Designing a minibinder against an Oceanobacter roadblock/LC7 domain protein

An exposed strand poses a double chemical problem: its backbone needs hydrogen-bond partners in the right geometry, while the mix of nonpolar and charged side chains around it needs a surface of matching shape. Such a site lies, flanked by helices, on the target here, a roadblock/LC7 domain-containing protein from an unclassified Oceanobacter.

Target sequence: MYSETDSRSPKAAQISDTLKQFISQSSSRGSAKAAAVMTREGMMMGAALDKDTNEDIFAAMNASLLMLAQKATDEMSIGDFRQMVVLGSAGIMHLTELGDGVVLAVATGAGSNLGRVMLDTRQISVRLRSCLDSPTSVQYAS

Starting minibinder, 63 residues: SRSYLLVIVIFKDGSIHVAFYESDEPFTDEEIKELVREAARDAGYDLDDEHDDAVVIVIQVDN

Modelled complex:
């Protein structure tokens, strides 16, 4: 049987696996439900999304938020954003720069705590930056 | 280079309150938490009260 494939790059797989671990660990604390690494233009590089989160919609919404943040910082002439947080009554959307036009987006659910979200995203951002900077160490065999 | 924190509080009635902070050093997570709480409280919104109907937007810039 010819497998049509998993043609993800090793880097994309590494990013997605890191995000899946983050979501799994955060779920035991009742917080994160979706996370993705993407370009500022909304090109997905890796994701861990729950079943209720559409990938294309998640990417488009976050690309729109990033554009708004950049327009706001440009209007104020204060430089490039480092992070953006949208605090809602039932959750938090957190976006943070990883470098080189790459952004981490995290959505959390009800009962979210801003301090915990900032701590968790900082910790996973370190791992993601290391992943993005490293040569690919894993190859897929088919 | 300077660091900035922009805090925007948007209430259901459409009123908007903006706080703007700057520093010669990057803001720490603890400082961000305190400044966001302060900005919201100054606008009349208690972040520790989950029943309030406002959206808070925080934008951090490190130059």
């Amino acid at each position: 049987m010819y497998s049509e494939t998993d043609s993800r790059s090793p880097k994309a797989a590494q990013i997605s696996d890191t995000l899946k671990q983050f979501i799994s660990q955060s779920s035991s604390r009742g917080s994160a439900k979706a996370a993705a690494v993407m370009t500022r233009e909304g090109m997905m590089m890796g994701a861990a999304l729950d079943k209720d989160t559409n990938e294309d919609i998640f990417a488009a919404m976050n690309a729109s938020l990033l554009m708004l943040a950049q327009k706001a910082t440009d209007e104020m002439s204060i430089g490039d954003f480092r992070q953006m947080v949208v605090l809602g009554s039932a959750g938090i959307m957190h976006l943070t720069e990883l470098g080189d036009g790459v952004v981490l987006a995290v959505a959390t659910g009800a009962g979210s705590n801003l301090g915990r979200v900032m701590l968790d995203t900082r910790q996973i951002s370190v791992r993601l930056r290391s992943c993005l900077d490293s040569p690919t160490s894993v190859q897929y065999a088919s | 280079s300077r660091s900035y924190l922009l805090v925007i509080v948007i209430f259901k009635d459409g009123s908007i309150h903006v706080a703007f902070y700057e520093s010669d050093e990057p803001f720490t997570d603890e400082e961000i938490k305190e400044l966001v709480r302060e900005a919201a409280r100054d606008a009349g919104y208690d972040l520790d009260d989950e029943h309030d109907d406002a959206v808070v937007i925080v934008i951090q810039v490190d130059n």

At the start, Val56, Val58 and Gln60 in the binder's third strand pair with the target's backbone along Arg82 to Leu87. The binder's first helix lies against target Leu114, Gly115 and Met118, while binder Tyr4 and Phe20 rest against target Ile78. Every structure and outcome below is a computed prediction, and none comes from a measurement.

1. Problem: What happens when binder Tyr4 in the first strand changes to Trp, and Lys33 in the first helix to Arg? Solution: The variant is expected to reduce affinity greatly, so the starting design stays. Tyr4 originally meets target Ile78, and Lys33 meets target Gly115 and Met118. Both replacements are bulkier, but the mutated binder cannot be placed reliably, so its contacts offer no explanation.

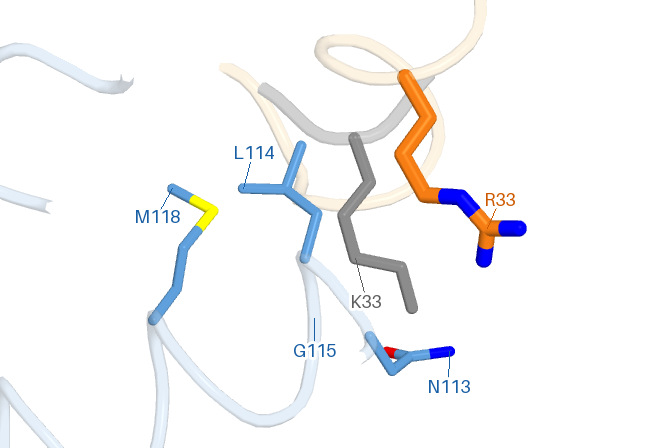
Binder Lys33 to Arg is shown near target Leu114, Gly115 and Met118, with the old side chain gray, the new one orange and target residues blue. In every panel, a dashed line is a polar contact in that particular model; the description keeps to bonds found in a majority of the models.

2. Problem: How does the binder respond to Ile57 to Val and Val61 to Ala, both in the third strand? Solution: This pair is expected to enhance affinity greatly, and both mutations carry forward. Val57 only grazes target Val86, where Ile57 packed. Ala61 keeps target Ile78 and trades Gly79 and Asp80 for Thr73. Binder Asp62 gains a backbone hydrogen bond with target Asp80, and binder Asp52 bonds to target Ser89, although binder Lys33 loses its packing and Asn63 its hydrogen bond. Smaller side chains may let the strand settle and pair over a longer stretch, but the two mutations' shares are unknown.

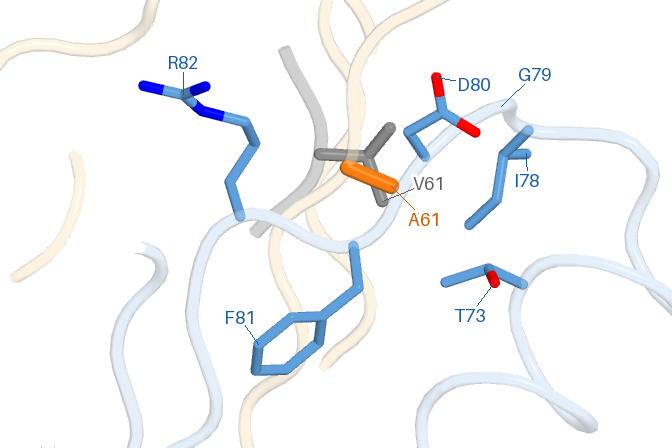
Binder Val61 to Ala is shown with target Thr73, Ile78, Gly79 and Asp80.

3. Problem: What follows from Lys33 to Val in the first helix, with Gln60 to Glu in the third strand? Solution: Enhanced affinity is expected, making this the best design so far. Lys33 was only brushing the target, whereas Val33 sits against target Leu114. Glu60 keeps the backbone bonds to target Arg82 and Gln83 and a further hydrogen bond to Gln83, though it stops packing on the latter. Binder Ile59 also comes to rest on target Met84. Added nonpolar contact and a negative charge near arginine could each contribute.

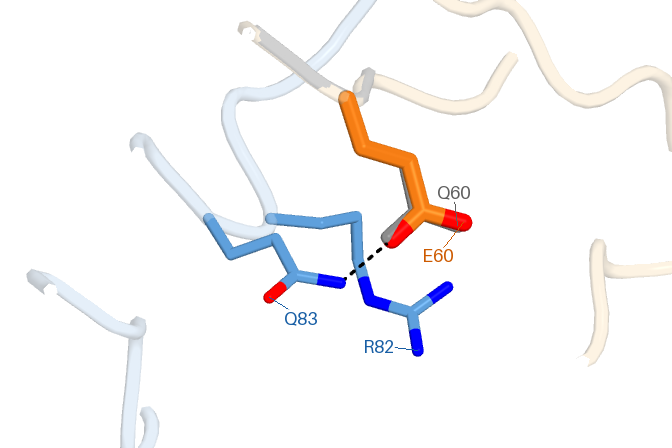
Binder Gln60 to Glu appears beside target Arg82 and Gln83.

4. Problem: What is the effect of Ile32 to Val in the first helix and Glu50 to Asn in a loop? Solution: Affinity is expected to stay about the same, and neither mutation is kept. Valine still reaches target Met118, suggesting that the shorter side chain suffices. Glu50 barely reached target Ser89, so little is given up when Asn50 finds no lasting partner.

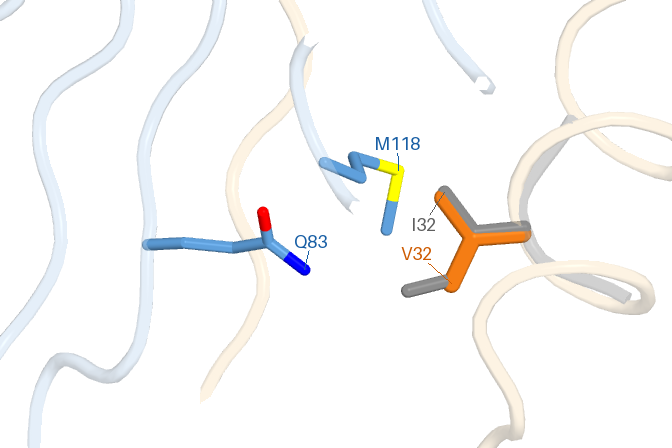
Binder Ile32 to Val is drawn with target Gln83 and Met118.

5. Problem: How do Phe20 to Tyr in the second strand and Asp62 to Phe in the third fare? Solution: They leave predicted affinity essentially unchanged and are set aside. Tyr20 covers target Met76 and Ile78 as Phe20 does. Phe62 keeps the backbone bond to target Asp80 and lies against Asp80 and Arg82, but cannot form aspartate's salt bridge. Target Arg82 instead gains a salt bridge from binder Glu60 and a hydrogen bond from binder Ser3, which may compensate.

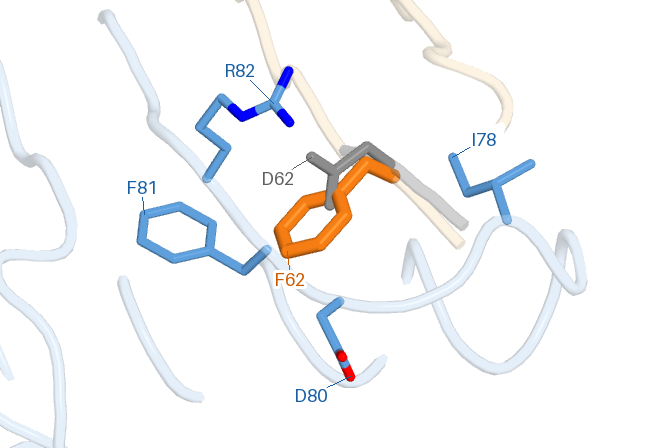
Binder Asp62 to Phe is shown near target Asp80, Phe81 and Arg82.

6. Problem: What do Val58 to Arg and Glu60 to Gln do in the third strand? Solution: They are expected to reduce affinity sharply, and the variant is dropped. Backbone pairing survives, and Arg58 still meets target Val85 while adding a hydrogen bond to target Gln83. Gln60 shifts its packing from target Arg82 to Gln83 and loses the additional hydrogen bond there. Binder Val57 gains target Val86, but binder Ile59 loses target Met84. One plausible cost is placing a long, positive side chain beside nonpolar Val85 while removing a negative charge near Arg82.

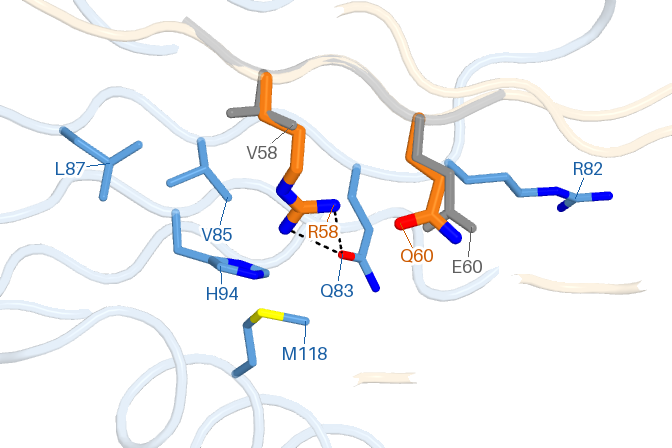
Binder Val58 to Arg and Glu60 to Gln appear with target Arg82, Gln83 and Val85.

7. Problem: What results from Lys12 to Pro in a loop and Asp62 to Thr in the third strand? Solution: No appreciable change in affinity is expected, so the best design so far stands. Neither residue at position 12 holds a contact with the target. Thr62 retains the backbone bond to target Asp80 and the packing against Arg82, so the lost salt bridge appears dispensable.

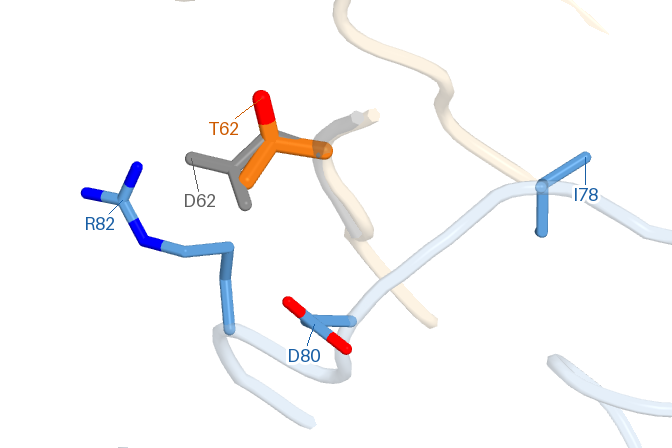
Binder Asp62 to Thr is drawn beside target Ile78, Asp80 and Arg82.

8. Problem: How do the loop mutations Leu47 to Ile and Glu50 to Leu affect the design? Solution: They are expected to enhance affinity, and both are kept. Ile47 lies against target Leu87, as Leu47 did. Where Glu50 only skimmed target Ser89, Leu50 nestles against target Leu87 and Ile92. Shielding this nonpolar patch from water is a likely benefit, although neither mutation is tested alone.

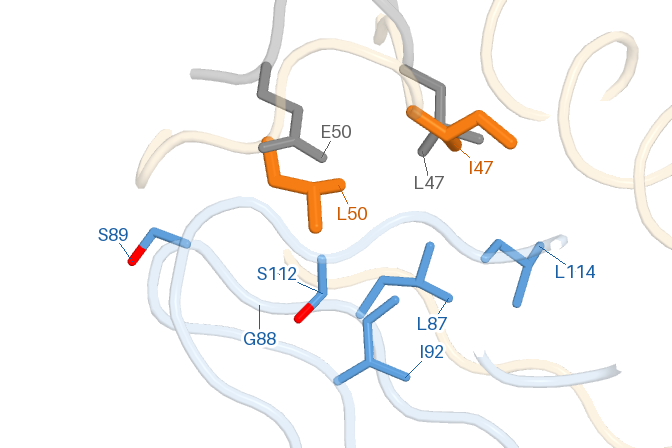
Binder Leu47 to Ile and Glu50 to Leu are shown with target Leu87, Ser89 and Ile92.

9. Problem: What comes of His51 to Asp in the loop and Asn63 to Ser at the end of the third strand? Solution: Predicted affinity holds about level, and the variant is not adopted. Both residues at position 51 merely brush target Ser89. Ser63 loosens the contact that Asn63 makes with target Ile78 and Gly79, which suggests that this terminal packing matters little.

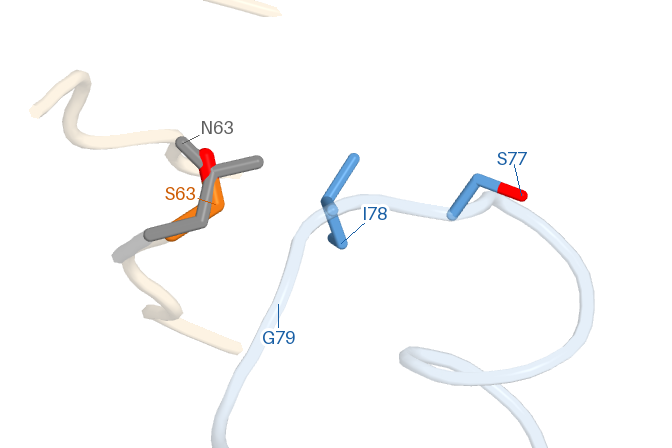
Binder Asn63 to Ser appears near target Ser77, Ile78 and Gly79.

10. Problem: What happens with Val57 to Ala and Ile59 to Thr, both in the third strand? Solution: A large reduction in affinity is expected, and both are discarded. Ala57, like valine, makes only glancing contact. Ile59 packed against target Met84, but the smaller, polar Thr59 hardly reaches it. Binder Leu50 gains contact with target Ser89. Lost nonpolar packing may explain the decline, as may alanine's weaker preference for a strand.

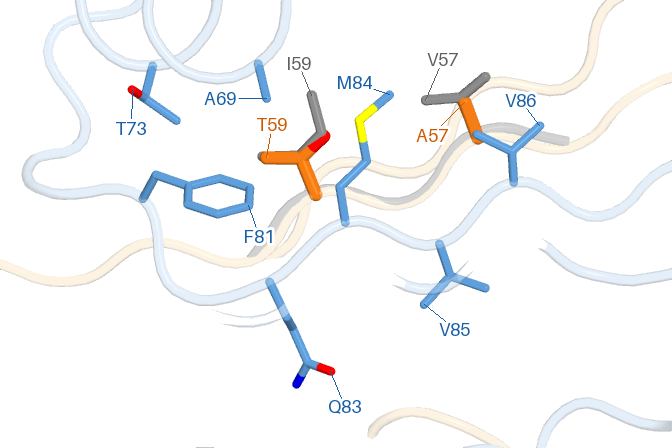
Binder Val57 to Ala and Ile59 to Thr are drawn with target Thr73, Phe81, Met84 and Val86.

11. Problem: How does the design take Tyr4 to Asn in the first strand and Ile32 to Asp in the first helix? Solution: Affinity is expected to remain similar, and neither carries forward. Asn4 still touches target Ile78 and adds a hydrogen bond to its backbone. Asp32 stays against target Met118 and bonds to target Gln83, while binder Ala61 gains target Gly79. These gains may offset the packing lost between binder Phe20 and target Met76, and between binder Glu60 and target Arg82.

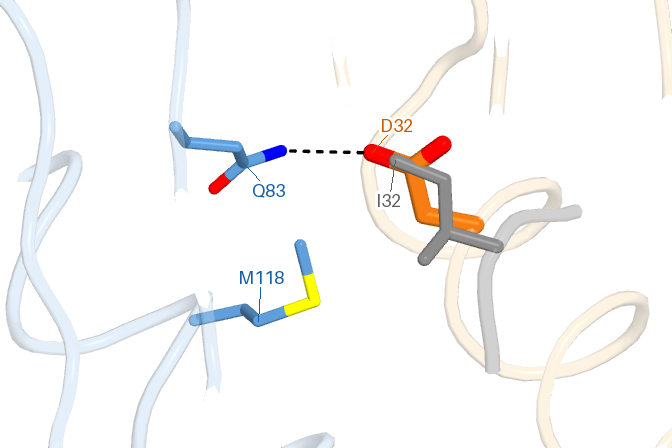
Binder Ile32 to Asp is shown beside target Gln83 and Met118.

12. Problem: What do Val58 to Ile and Asn63 to Ile do to the third strand's fit? Solution: The variant is expected to bind about as well as the best design so far, which stays. Ile58 keeps its backbone bond and packing with target Val85 and also reaches target Leu87 and Leu114. Ile63 retains target Ile78 but loses Gly79. Position 58 seems to have room for a slightly larger nonpolar group, though extra contacts need not bring a net gain.

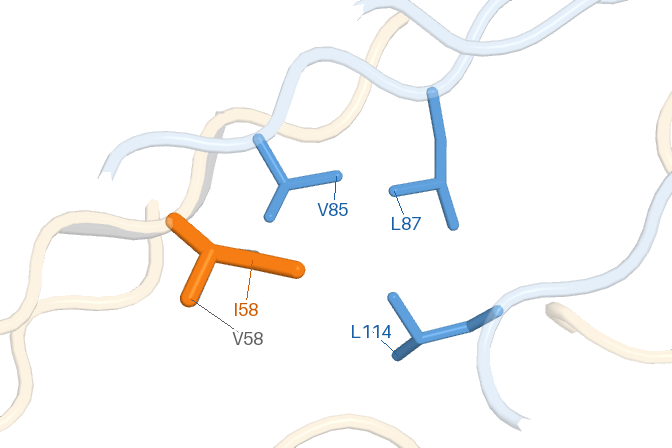
Binder Val58 to Ile appears with target Val85, Leu87 and Leu114.

13. Problem: What if Val57 returns to Ile, together with Asp62 to Thr in the same strand? Solution: Expected affinity hardly moves, and the pair is left out. Ile57 grazes target Met84 and Val85, much as valine does. Thr62 again preserves the backbone bond to target Asp80 without the salt bridge to Arg82, supporting the idea that the backbone matters more than the charge here.

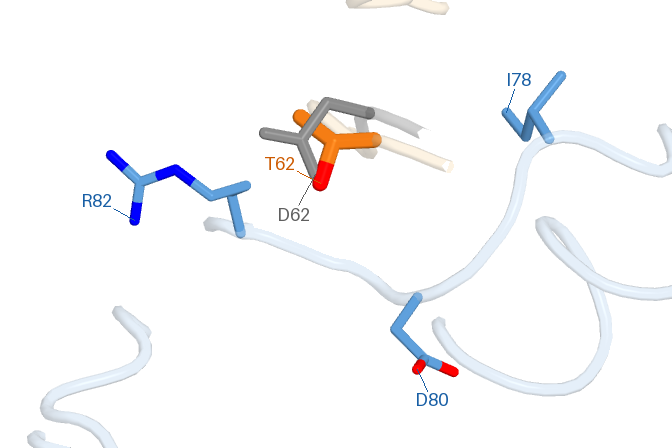
Binder Asp62 to Thr is shown with target Ile78, Asp80 and Arg82.

14. Problem: How do Tyr4 to His and Phe20 to Trp, in the first and second strands, compare with the existing rings? Solution: They are expected to make little difference to affinity and are not retained. His4 still rests on target Ile78, and Trp20 on target Met76 and Ile78. This patch apparently accepts rings of several sizes.

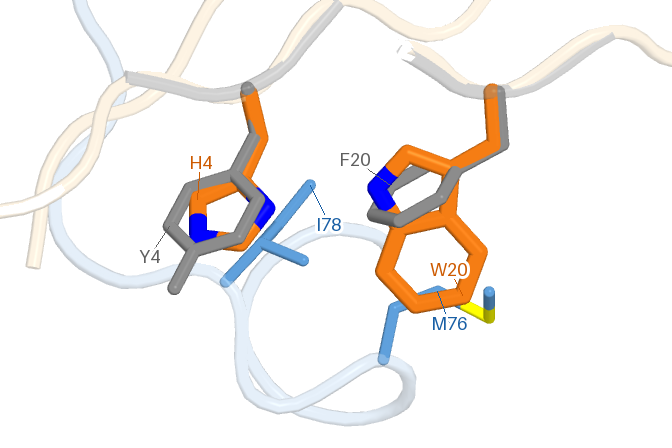
Binder Tyr4 to His and Phe20 to Trp are drawn near target Met76 and Ile78.

15. Problem: What is the outcome of Phe20 to Leu in the second strand with Val57 to Ile in the third? Solution: Predicted affinity is about the same, so nothing is carried forward. Leu20 gives up the ring's packing on target Met76 and Ile78 and just brushes Met76, while position 57 remains in light contact. Binder Asn63 gains a hydrogen bond to the backbone of target Ser77. Either that compensates or the ring contributes little.

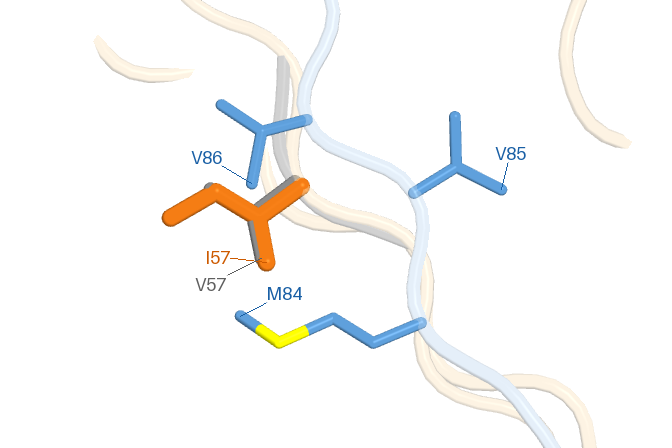
Binder Val57 to Ile appears alongside target Met84, Val85 and Val86.

16. Problem: What follows from Ala61 to Ile and Asn63 to Gln, near the end of the third strand? Solution: The pair is expected to reduce affinity and is rejected. Ile61 adds target Gly79 to alanine's contacts with Thr73 and Ile78, while Gln63 loosens its hold on target Ile78 and Gly79. Binder Tyr4 and Phe20 both lose their packing on the target. Since other variants tolerate changes at position 63, a reasonable but unproven inference is that bulk at 61 wedges these surfaces apart.

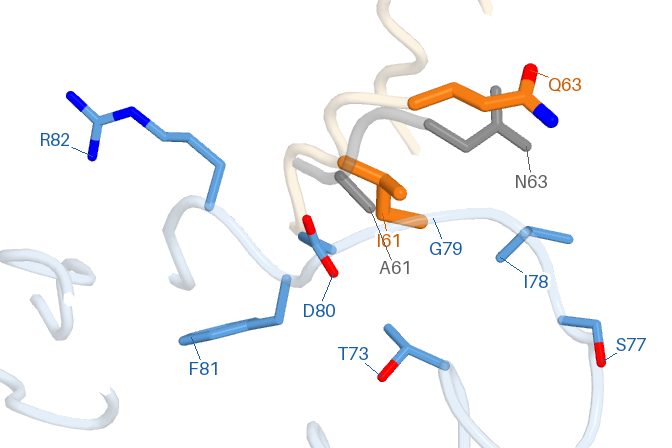
Binder Ala61 to Ile and Asn63 to Gln are shown with target Thr73, Ile78 and Gly79.

17. Problem: How do His51 to Asn in the loop and Val55 to Phe in the third strand fare? Solution: No real shift in affinity is expected, and neither is kept. Position 51 still only skims target Ser89. Val55 scarcely reaches target Val86 and Leu87, and the larger ring adds just a glancing contact with Gly88, so both positions seem peripheral.

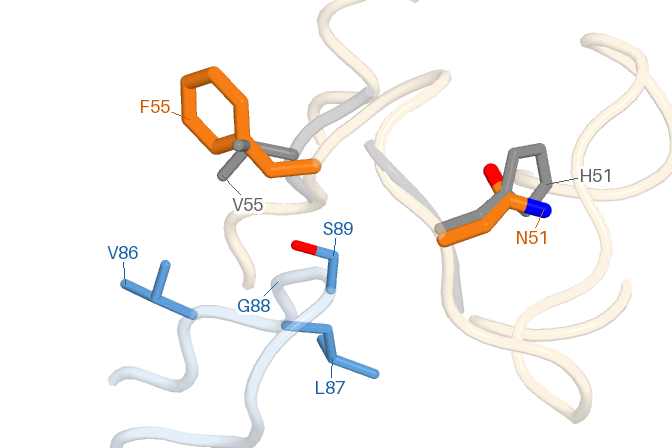
Binder His51 to Asn and Val55 to Phe are drawn with target Val86, Leu87, Gly88 and Ser89.

The best design overall is variant 8, which carries Lys33 to Val, Leu47 to Ile, Glu50 to Leu, Ile57 to Val, Gln60 to Glu and Val61 to Ala. Together these are expected to enhance affinity greatly over the start, and the interface is predicted with confidence.

Final sequence: SRSYLLVIVIFKDGSIHVAFYESDEPFTDEEIVELVREAARDAGYDIDDLHDDAVVVVIEADN

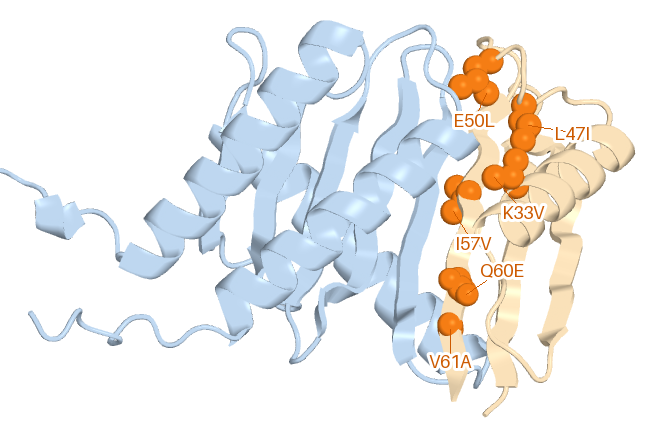
The whole final complex is shown with the target pale blue, the binder pale orange and the side chains that differ from the start as orange spheres.

The predictions favor a binder built around strand pairing, with the backbones of binder positions 56, 58, 60 and 62 bonded to target Leu87, Val85, Gln83, Arg82 and Asp80. Along that strand they favor Val or Ile at 57 and 58, Ile at 59 against target Met84, Glu at 60 beside target Arg82, and a small Ala at 61 against target Thr73 and Ile78. Position 62 accepts Asp, Thr or Phe.

Around the strand, they favor aliphatic side chains at binder positions 33 and 36 for target Leu114, and at 47 and 50 for the patch formed by target Leu87 and Ile92. Binder Asp29 forms a salt bridge with target Arg122, though its importance is untested. Binder positions 4, 20, 32, 51, 55 and 63 each tolerate some substitution.

The combinations predicted to be worth avoiding are Trp4 with Arg33, Arg58 with Gln60, Ala57 with Thr59, and Ile61 with Gln63. Because the mutations come in pairs, single-position preferences remain inferences, but the pattern favors a strand that stays nonpolar and branched in its middle and compact at position 61.